The target was a DM10 domain-containing protein from sand flies (Phlebotominae), possibly represented by a single domain. Its binding site spanned several strands and loops, combining exposed hydrophobic side chains with a stretch rich in arginine and lysine.

Target sequence: MQAINDPEKLIFVALAETDGGLEKRIFLHFYCHDNSIEMIDEKTRKPFLRRIRVDHLTKKDFYVGSRLLIFGRNINIIDYGDSKTKKEL

Starting antibody Fv: VH: EVQLVQSGAEVKKPGASVKVSCKASGYTFTDYDMHWVRQAPGQGLEWIGGIFPLNGQTFYRRKFQGRVTMTADTSTSTVYMELSSLRSEDTAVYYCARDMSIFQIGMDYWGQGTLVTVSS VL: DVQVTQSPSSLSASVGDRVTITCRSSQSSDDIFNPVYLSWYLHKPGKAPQLLIYEFDDRASGVPDRFSGSGSGTDFTLTISSLQPEDFATYYCQQYFGNTYTFGQGTKVEIK

Backbone model:
């Protein structure tokens, strides 16, 4: 594993709008140390967004109920993805 | 038509630096990561690092950290890789390769390769 | 350092044979909290590598149906259902994990 000191990561469940207006259920990972995001399709376990820095967002933007625009896609955070994230927020 | 065209072969002495270019065409340059992969004689493929041209974010393999710099010039749709403090084991063919999109993972288009030879 | 182990290192086969190549990743694909993805490439001397399979089992554009990817957890397989003359090449698996790529050491497929 290359990331031996990867710090705080927040994990959420979200609904992402896709082309055609359909919504996909995804896991959203936010890496606090570099403001990067990755998203994983919950059903297929394949990437929905590979890990990329998103400079206009910070930790405060990530909470249940938040509605975000990320690379042209509407992302609605609907739940915490793990107990650690729920406890911290 | 997606094309990645690399600069020509280089011959360098140990301790020097080399800068290889990769000019992209046929797609929106800032929407895709660009990676560098090399193959030394008799060896397999080795990923060096990559850059996302939209925001300049770079990610380097640890063994190259401190010796490699990747930059992107969006006005010319060109990515550069500079490798410093060259050694004979850096002799290789260097490829640029585009990742599919920020929504997928896989290097779908490759440059023709640039031979870098490091010799006394 | 992340390692991806590929086997065999080489094999000999005839046109029409079914060929399988395996790759063991350092990270399980079942762990959604630390996602890993696997791809397969073909590489011939004097040519750039060519993407065959991405995201475990998706065929890249223009890749013939005889190429398929499968597997889960840490063990993945590239299958060529009926080897053709143009398929004699070196094959690489590639892991994406933790924002980095790691290639396997390669499998050379030679004519018997």

All structures and outcomes were computational predictions, not laboratory measurements. Numbering is sequential along each chain and follows no antibody scheme. Binder residues are marked heavy or light, and unmarked residues belong to the target. Each variant was made from, and compared with, the best design so far, called the template.

The first substitution was light F33S in CDR-L1, where the phenylalanine lay against I11 and D82 and its backbone hydrogen-bonded to K9. The variant's predicted affinity for the target increased, and it became the template. Serine kept only the backbone bond, while light F56 gained contact with K46. The ring was evidently dispensable, and a small polar residue may have suited this loop better.

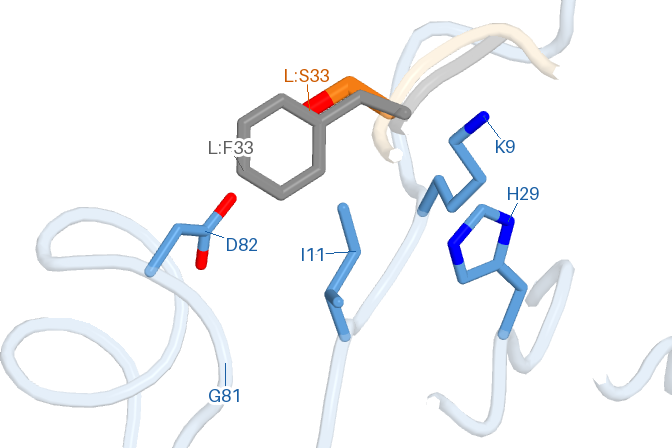
Light F33S is shown near K9, I11, H29 and D82, with the old side chain gray, the new one orange and target residues blue. Only one of the repeated predictions is pictured each time, with dashes for its possible hydrogen bonds; some don't hold up in repeat predictions, and the text doesn't count them.

Light I32F altered the adjacent isoleucine, which rested on F27 and R45 and made a backbone hydrogen bond to H29. In predicted binding, the advantage went to the template by a wide margin. Phenylalanine retained all these contacts, so they did not explain the loss, although the rigid ring may have been too bulky.

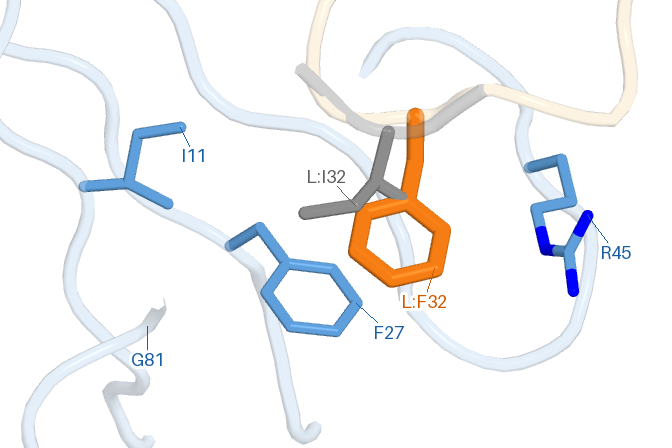
Light I32F is shown with I11, F27 and R45.

Light I32P replaced the same isoleucine, against F27 and R45, with proline. With it in place, the target was predicted to be engaged about as well as by the template, which was retained. Proline preserved the packing and the H29 bond, suggesting that a compact nonpolar residue sufficed.

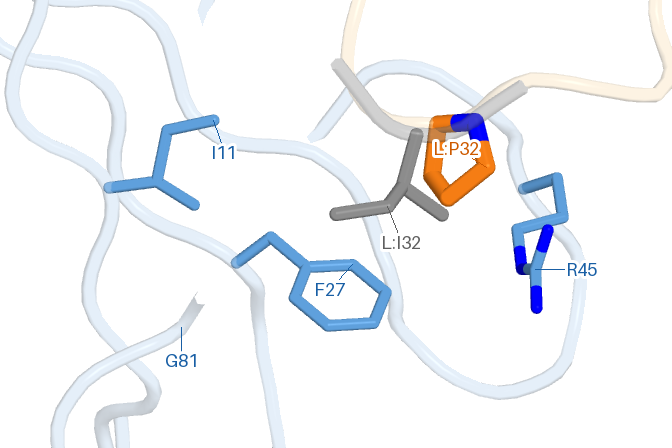
Light I32P is shown with I11, F27 and R45.

Light S33F/F97Y changed the serine whose backbone bonded to K9 and a CDR-L3 phenylalanine with no stable target contact. In silico, the pair lowered affinity. Light F33 kept the K9 bond and touched I11 again, while light Y97 made no lasting contact. The loss agreed with the earlier preference for serine, though a contribution from light F97Y could not be excluded.

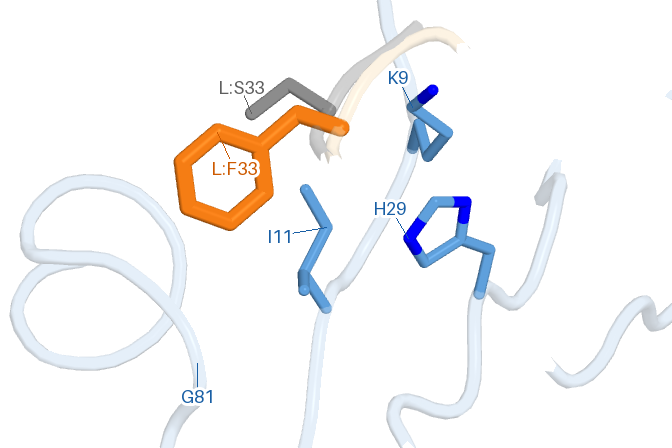
Light S33F is shown with K9, I11 and H29.

In heavy F103E/light D58W, the original CDR-H3 phenylalanine contacted L49, F71 and R73, and the CDR-L2 aspartate formed a salt bridge with K46. The combination was predicted to hinder binding. Heavy E103 paired with R73 and touched F48, light W58 lay against K46, and light F56 lost its K46 contact. The new salt bridge probably failed to repay the lost hydrophobic packing and K46 charge pair, but the two substitutions were not separated.

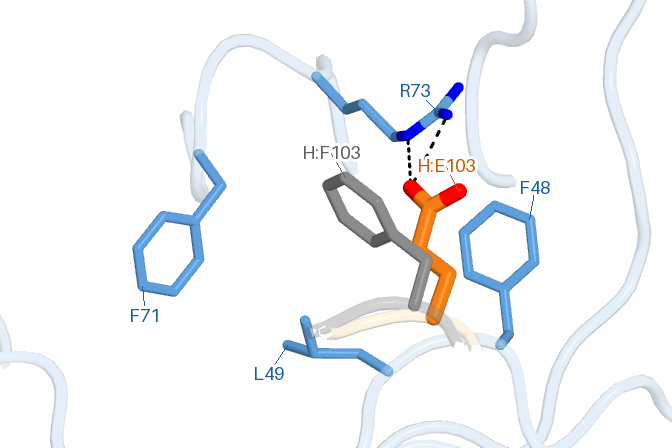
Heavy F103E is shown with F48, L49, F71 and R73.

Heavy I105V/light I32D shortened a CDR-H3 residue touching P47 and placed a charge where isoleucine met F27 and R45. Modelled recognition of the target was far poorer than in the template. Heavy V105 contacted P47 and R50, while light D32 kept the F27 and H29 contacts and formed a salt bridge with R45. Stripping water from a carboxylate beside F27 may have cost more than the bridge returned, although the valine could also have contributed.

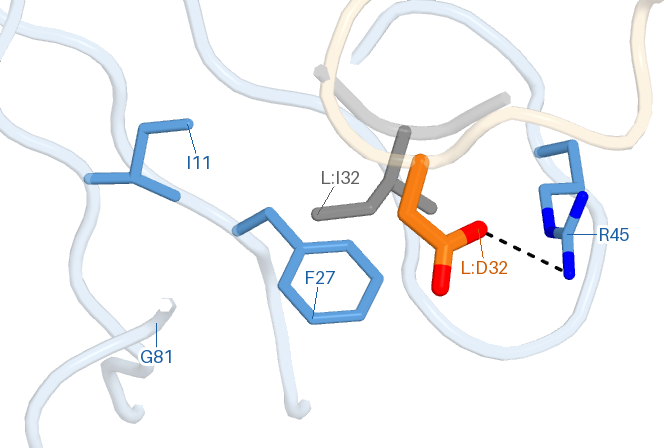
Light I32D is shown with I11, F27 and R45.

Heavy D33Y/F103I replaced a CDR-H1 aspartate paired with R50 and the ring that covered L49, F71 and R73. The variant's computed affinity decreased. Heavy Y33 contacted R50 and I52 and bonded to the R51 backbone, whereas heavy I103 touched only F48. Elsewhere, heavy Q57 bonded to D34, heavy F59 met R51 and light Y101 bonded to R50. These additions may have been outweighed by losing the heavy F103 packing, the salt bridge, or both.

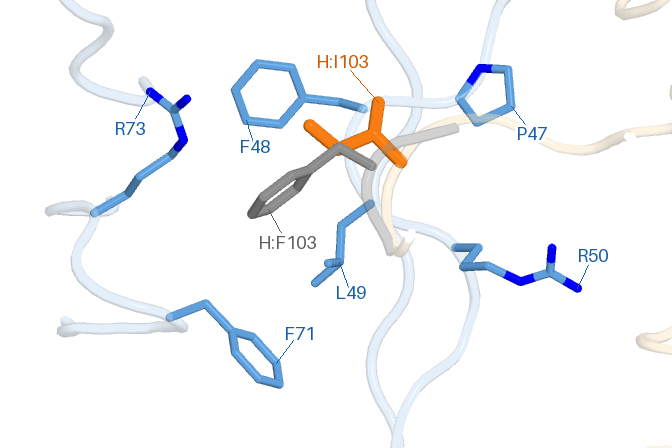
Heavy F103I is shown with F48, L49, F71 and R73.

Heavy G56D/D99E involved a CDR-H2 glycine without stable target contact and a CDR-H3 aspartate that only grazed R50 in this template. The predicted binding advantage went to the variant, and both substitutions were carried forward. Neither new residue touched the target consistently, leaving the gain unexplained by contacts. Added negative charge near a basic surface, or a shift in loop conformation, may have been responsible.

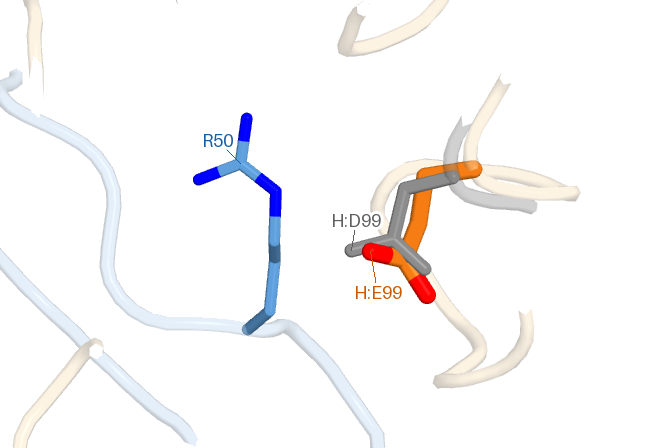
Heavy D99E is shown with R50.

Light I32P was then made in this template, where isoleucine still lay on F27 and R45. In the model, the target was engaged about as well as before, and isoleucine was kept. Proline again reproduced the packing and the backbone bond to H29.

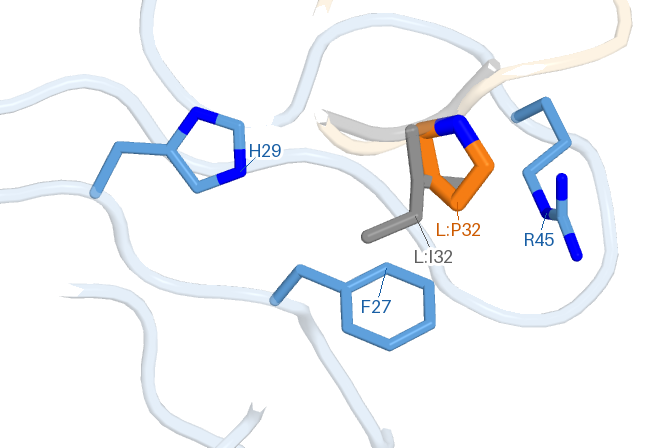
Light I32P is shown with F27, H29 and R45.

Light N34Q/Y37M changed two CDR-L1 residues, an asparagine at the fringe of K9 and a tyrosine against K46 and P47. In silico, affinity fell. Both replacements kept those contacts, but the surroundings shifted. Heavy L54 gained contact with F71, light P35 with E38, and the light E55 backbone with K46. Lost were the bond from the heavy N55 backbone to R53 and the packing of heavy I105 on R50 and light E55 on P47. Flexible methionine may have supported the interface less well than a ring, though its effect was not isolated.

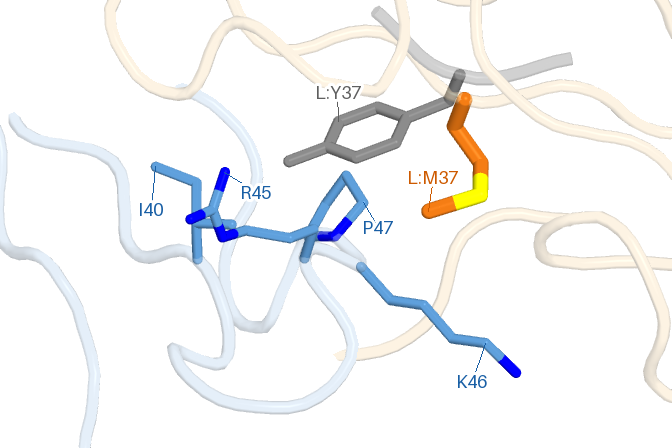
Light Y37M is shown with I40, R45, K46 and P47.

Light Y37F removed only the hydroxyl from the tyrosine beside K46 and P47. It was predicted to be roughly neutral for binding and was not adopted. Phenylalanine held both contacts, implying that the hydroxyl contributed little.

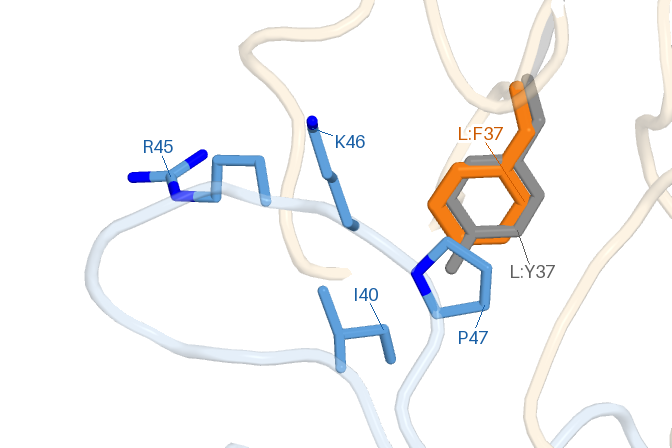
Light Y37F is shown with I40, R45, K46 and P47.

Heavy I105Y enlarged a residue that now touched both P47 and R50. Predicted recognition was about equal to that of the template, which stayed unchanged. Tyrosine kept both contacts and bonded to the R51 backbone. R50 also gained packing and a salt bridge from heavy E99 and a backbone bond from heavy S101, while light F56 left K46. The position seemed to have room for a ring, but the extra contacts brought no clear benefit.

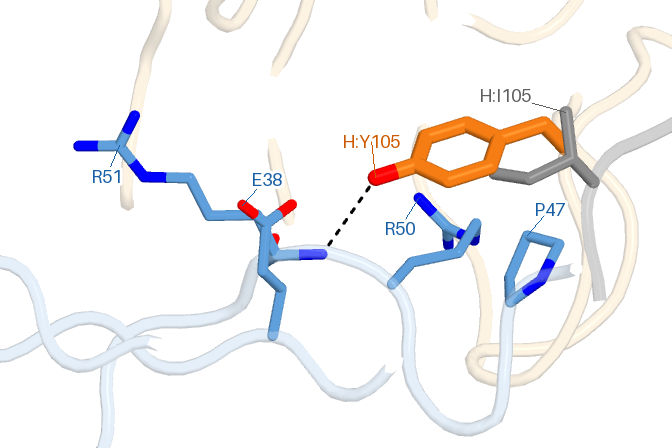
Heavy I105Y is shown with E38, P47, R50 and R51.

In heavy I102E/light P35N, the original CDR-H3 isoleucine sat among L49, I52 and F71, and the CDR-L1 proline lay on H29 and I40. With both substitutions in place, the target was predicted to be engaged far worse than by the template. Heavy E102 lost F71 but kept L49, I52 and a backbone-to-backbone bond with R50. Light N35 bonded to E38 and touched E38 and I40, and the backbones of light S29 and light D31 gained bonds to R45. A charge in the hydrophobic cluster was a likely cause, possibly compounded by losing the rigidity of proline.

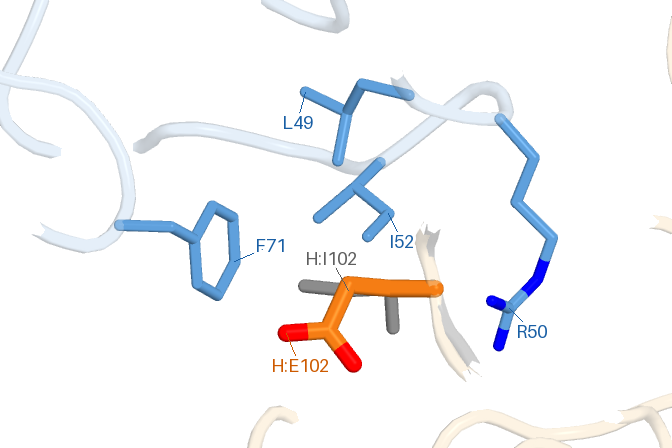
Heavy I102E is shown with L49, R50, I52 and F71.

Heavy D33V replaced the aspartate that lay against R50 and formed a salt bridge with it. The variant's predicted affinity increased, making it the new template. Valine still contacted R50, which now paired with heavy E99 and hydrogen-bonded to light N99 but no longer touched heavy I105. Light P35 also gained contact with E38. Valine plausibly offered the arginine a nonpolar surface while heavy E99 took over the charge pairing, so the benefit may have depended on that glutamate.

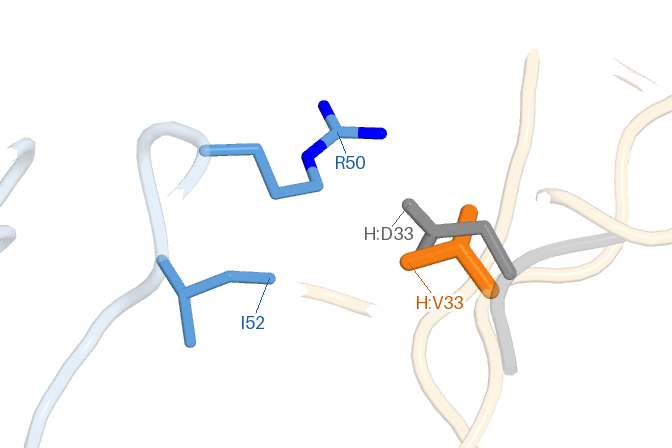
Heavy D33V is shown with R50 and I52.

Heavy Q104E/light F56Y altered a CDR-H3 glutamine that scarcely reached P47 and a CDR-L2 ring resting on K46. The computed comparison with the template was essentially a tie, and neither substitution was kept. Heavy E104 remained peripheral, while light Y56 held K46 and bonded to the R45 backbone. That bond may merely have replaced one to water.

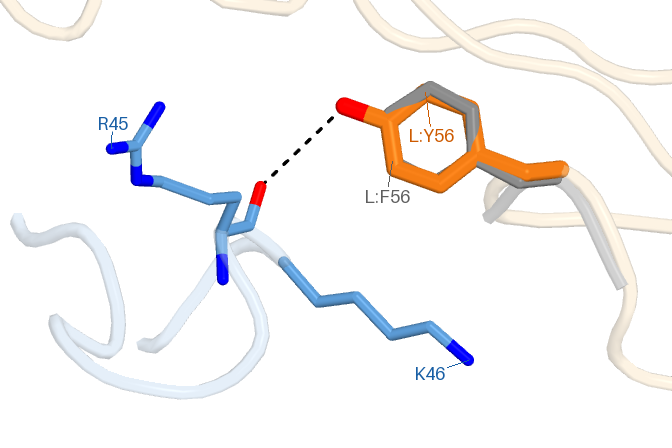
Light F56Y is shown with R45 and K46.

Light N34I exchanged the asparagine that brushed K9 for a hydrophobic residue. The modelled target was engaged about as well as by the template, which was retained. Isoleucine only skimmed K9 and H29, and light N99 gained a bond to the R51 backbone. The position was probably too peripheral to matter much.

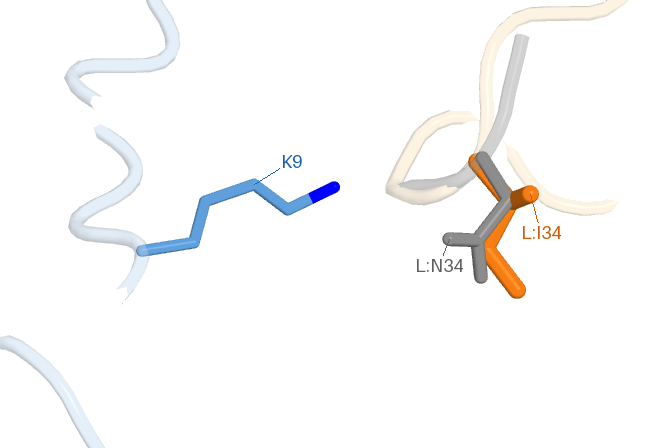
Light N34I is shown with K9.

Light I32P was also examined in the template carrying heavy V33, again replacing the isoleucine on F27 and R45. In silico, it left affinity largely unaltered and was not adopted. The packing and H29 bond persisted, consistent with proline being tolerated across these backgrounds.

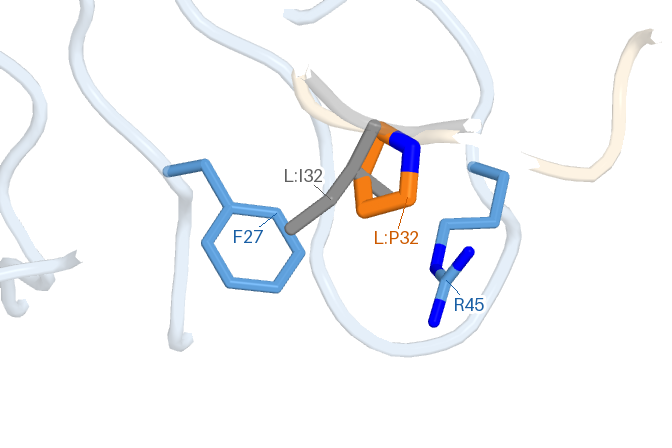
Light I32P is shown with F27 and R45.

Heavy Q104F put an aromatic ring in place of the glutamine at the edge of P47. Predicted recognition roughly equalled that of the template, which was kept. Phenylalanine only grazed R50, and heavy I105 regained contact with that arginine. The side chain apparently lay too far from the target for its chemistry to count.

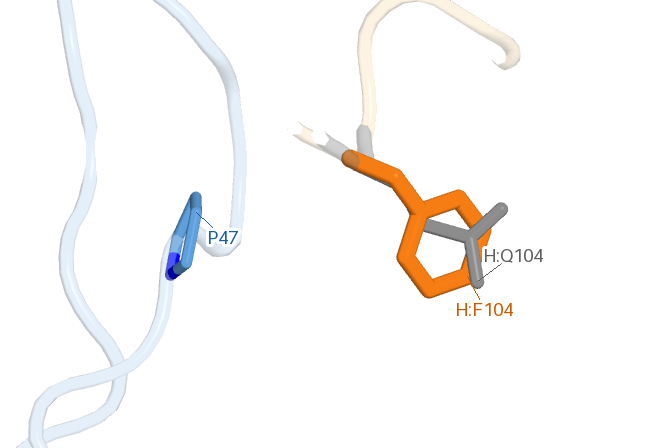
Heavy Q104F is shown with P47.

The best design overall carried heavy D33V/G56D/D99E and light F33S. Its predicted binding ranked far above that of the starting Fv, and its interface was modelled with confidence.

Final sequence: VH: EVQLVQSGAEVKKPGASVKVSCKASGYTFTDYVMHWVRQAPGQGLEWIGGIFPLNDQTFYRRKFQGRVTMTADTSTSTVYMELSSLRSEDTAVYYCAREMSIFQIGMDYWGQGTLVTVSS VL: DVQVTQSPSSLSASVGDRVTITCRSSQSSDDISNPVYLSWYLHKPGKAPQLLIYEFDDRASGVPDRFSGSGSGTDFTLTISSLQPEDFATYYCQQYFGNTYTFGQGTKVEIK

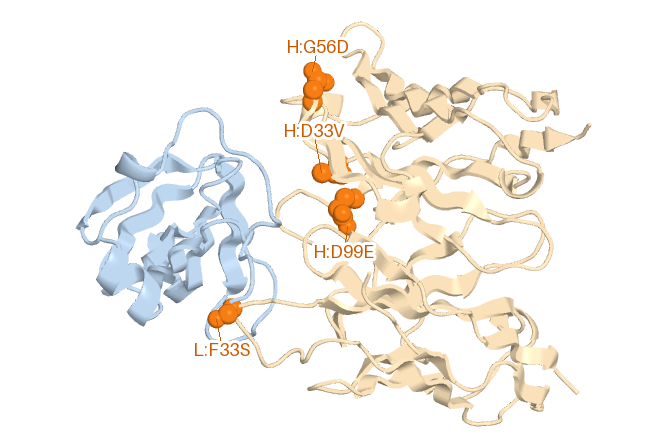
The final complex is shown with the target pale blue, the binder pale orange and side chains differing from the start as orange spheres.

The predictions favored hydrophobic cover for L49, I52 and F71, supplied by aliphatic heavy I102 and aromatic heavy F52 and heavy F103. Around R50 they favored a small nonpolar residue at heavy 33, with heavy E99 as the charge partner and hydrogen bonds from light N99, light Y101 and the heavy I102 backbone. Heavy N55 and heavy Q57 held R53 through hydrogen bonds. The K46 and P47 segment was met by a ring at light 37, either tyrosine or phenylalanine, while acidic light D57 and light D58 paired with the lysine. The F27 and R45 surface was best served by isoleucine or proline at light 32, next to serine at light 33. Heavy 104, heavy 105 and light 34 accepted some changes without clear gain.

The predictions argued against phenylalanine at light 32 or light 33. With less certainty, because the substitutions came in pairs, they also disfavored acidic residues at heavy 102 or light 32 and loss of the ring at heavy 103 or light 37. Although the site was rich in basic residues, variants that traded hydrophobic side chains for new salt bridges or hydrogen bonds at its nonpolar patches were predicted to bind less well.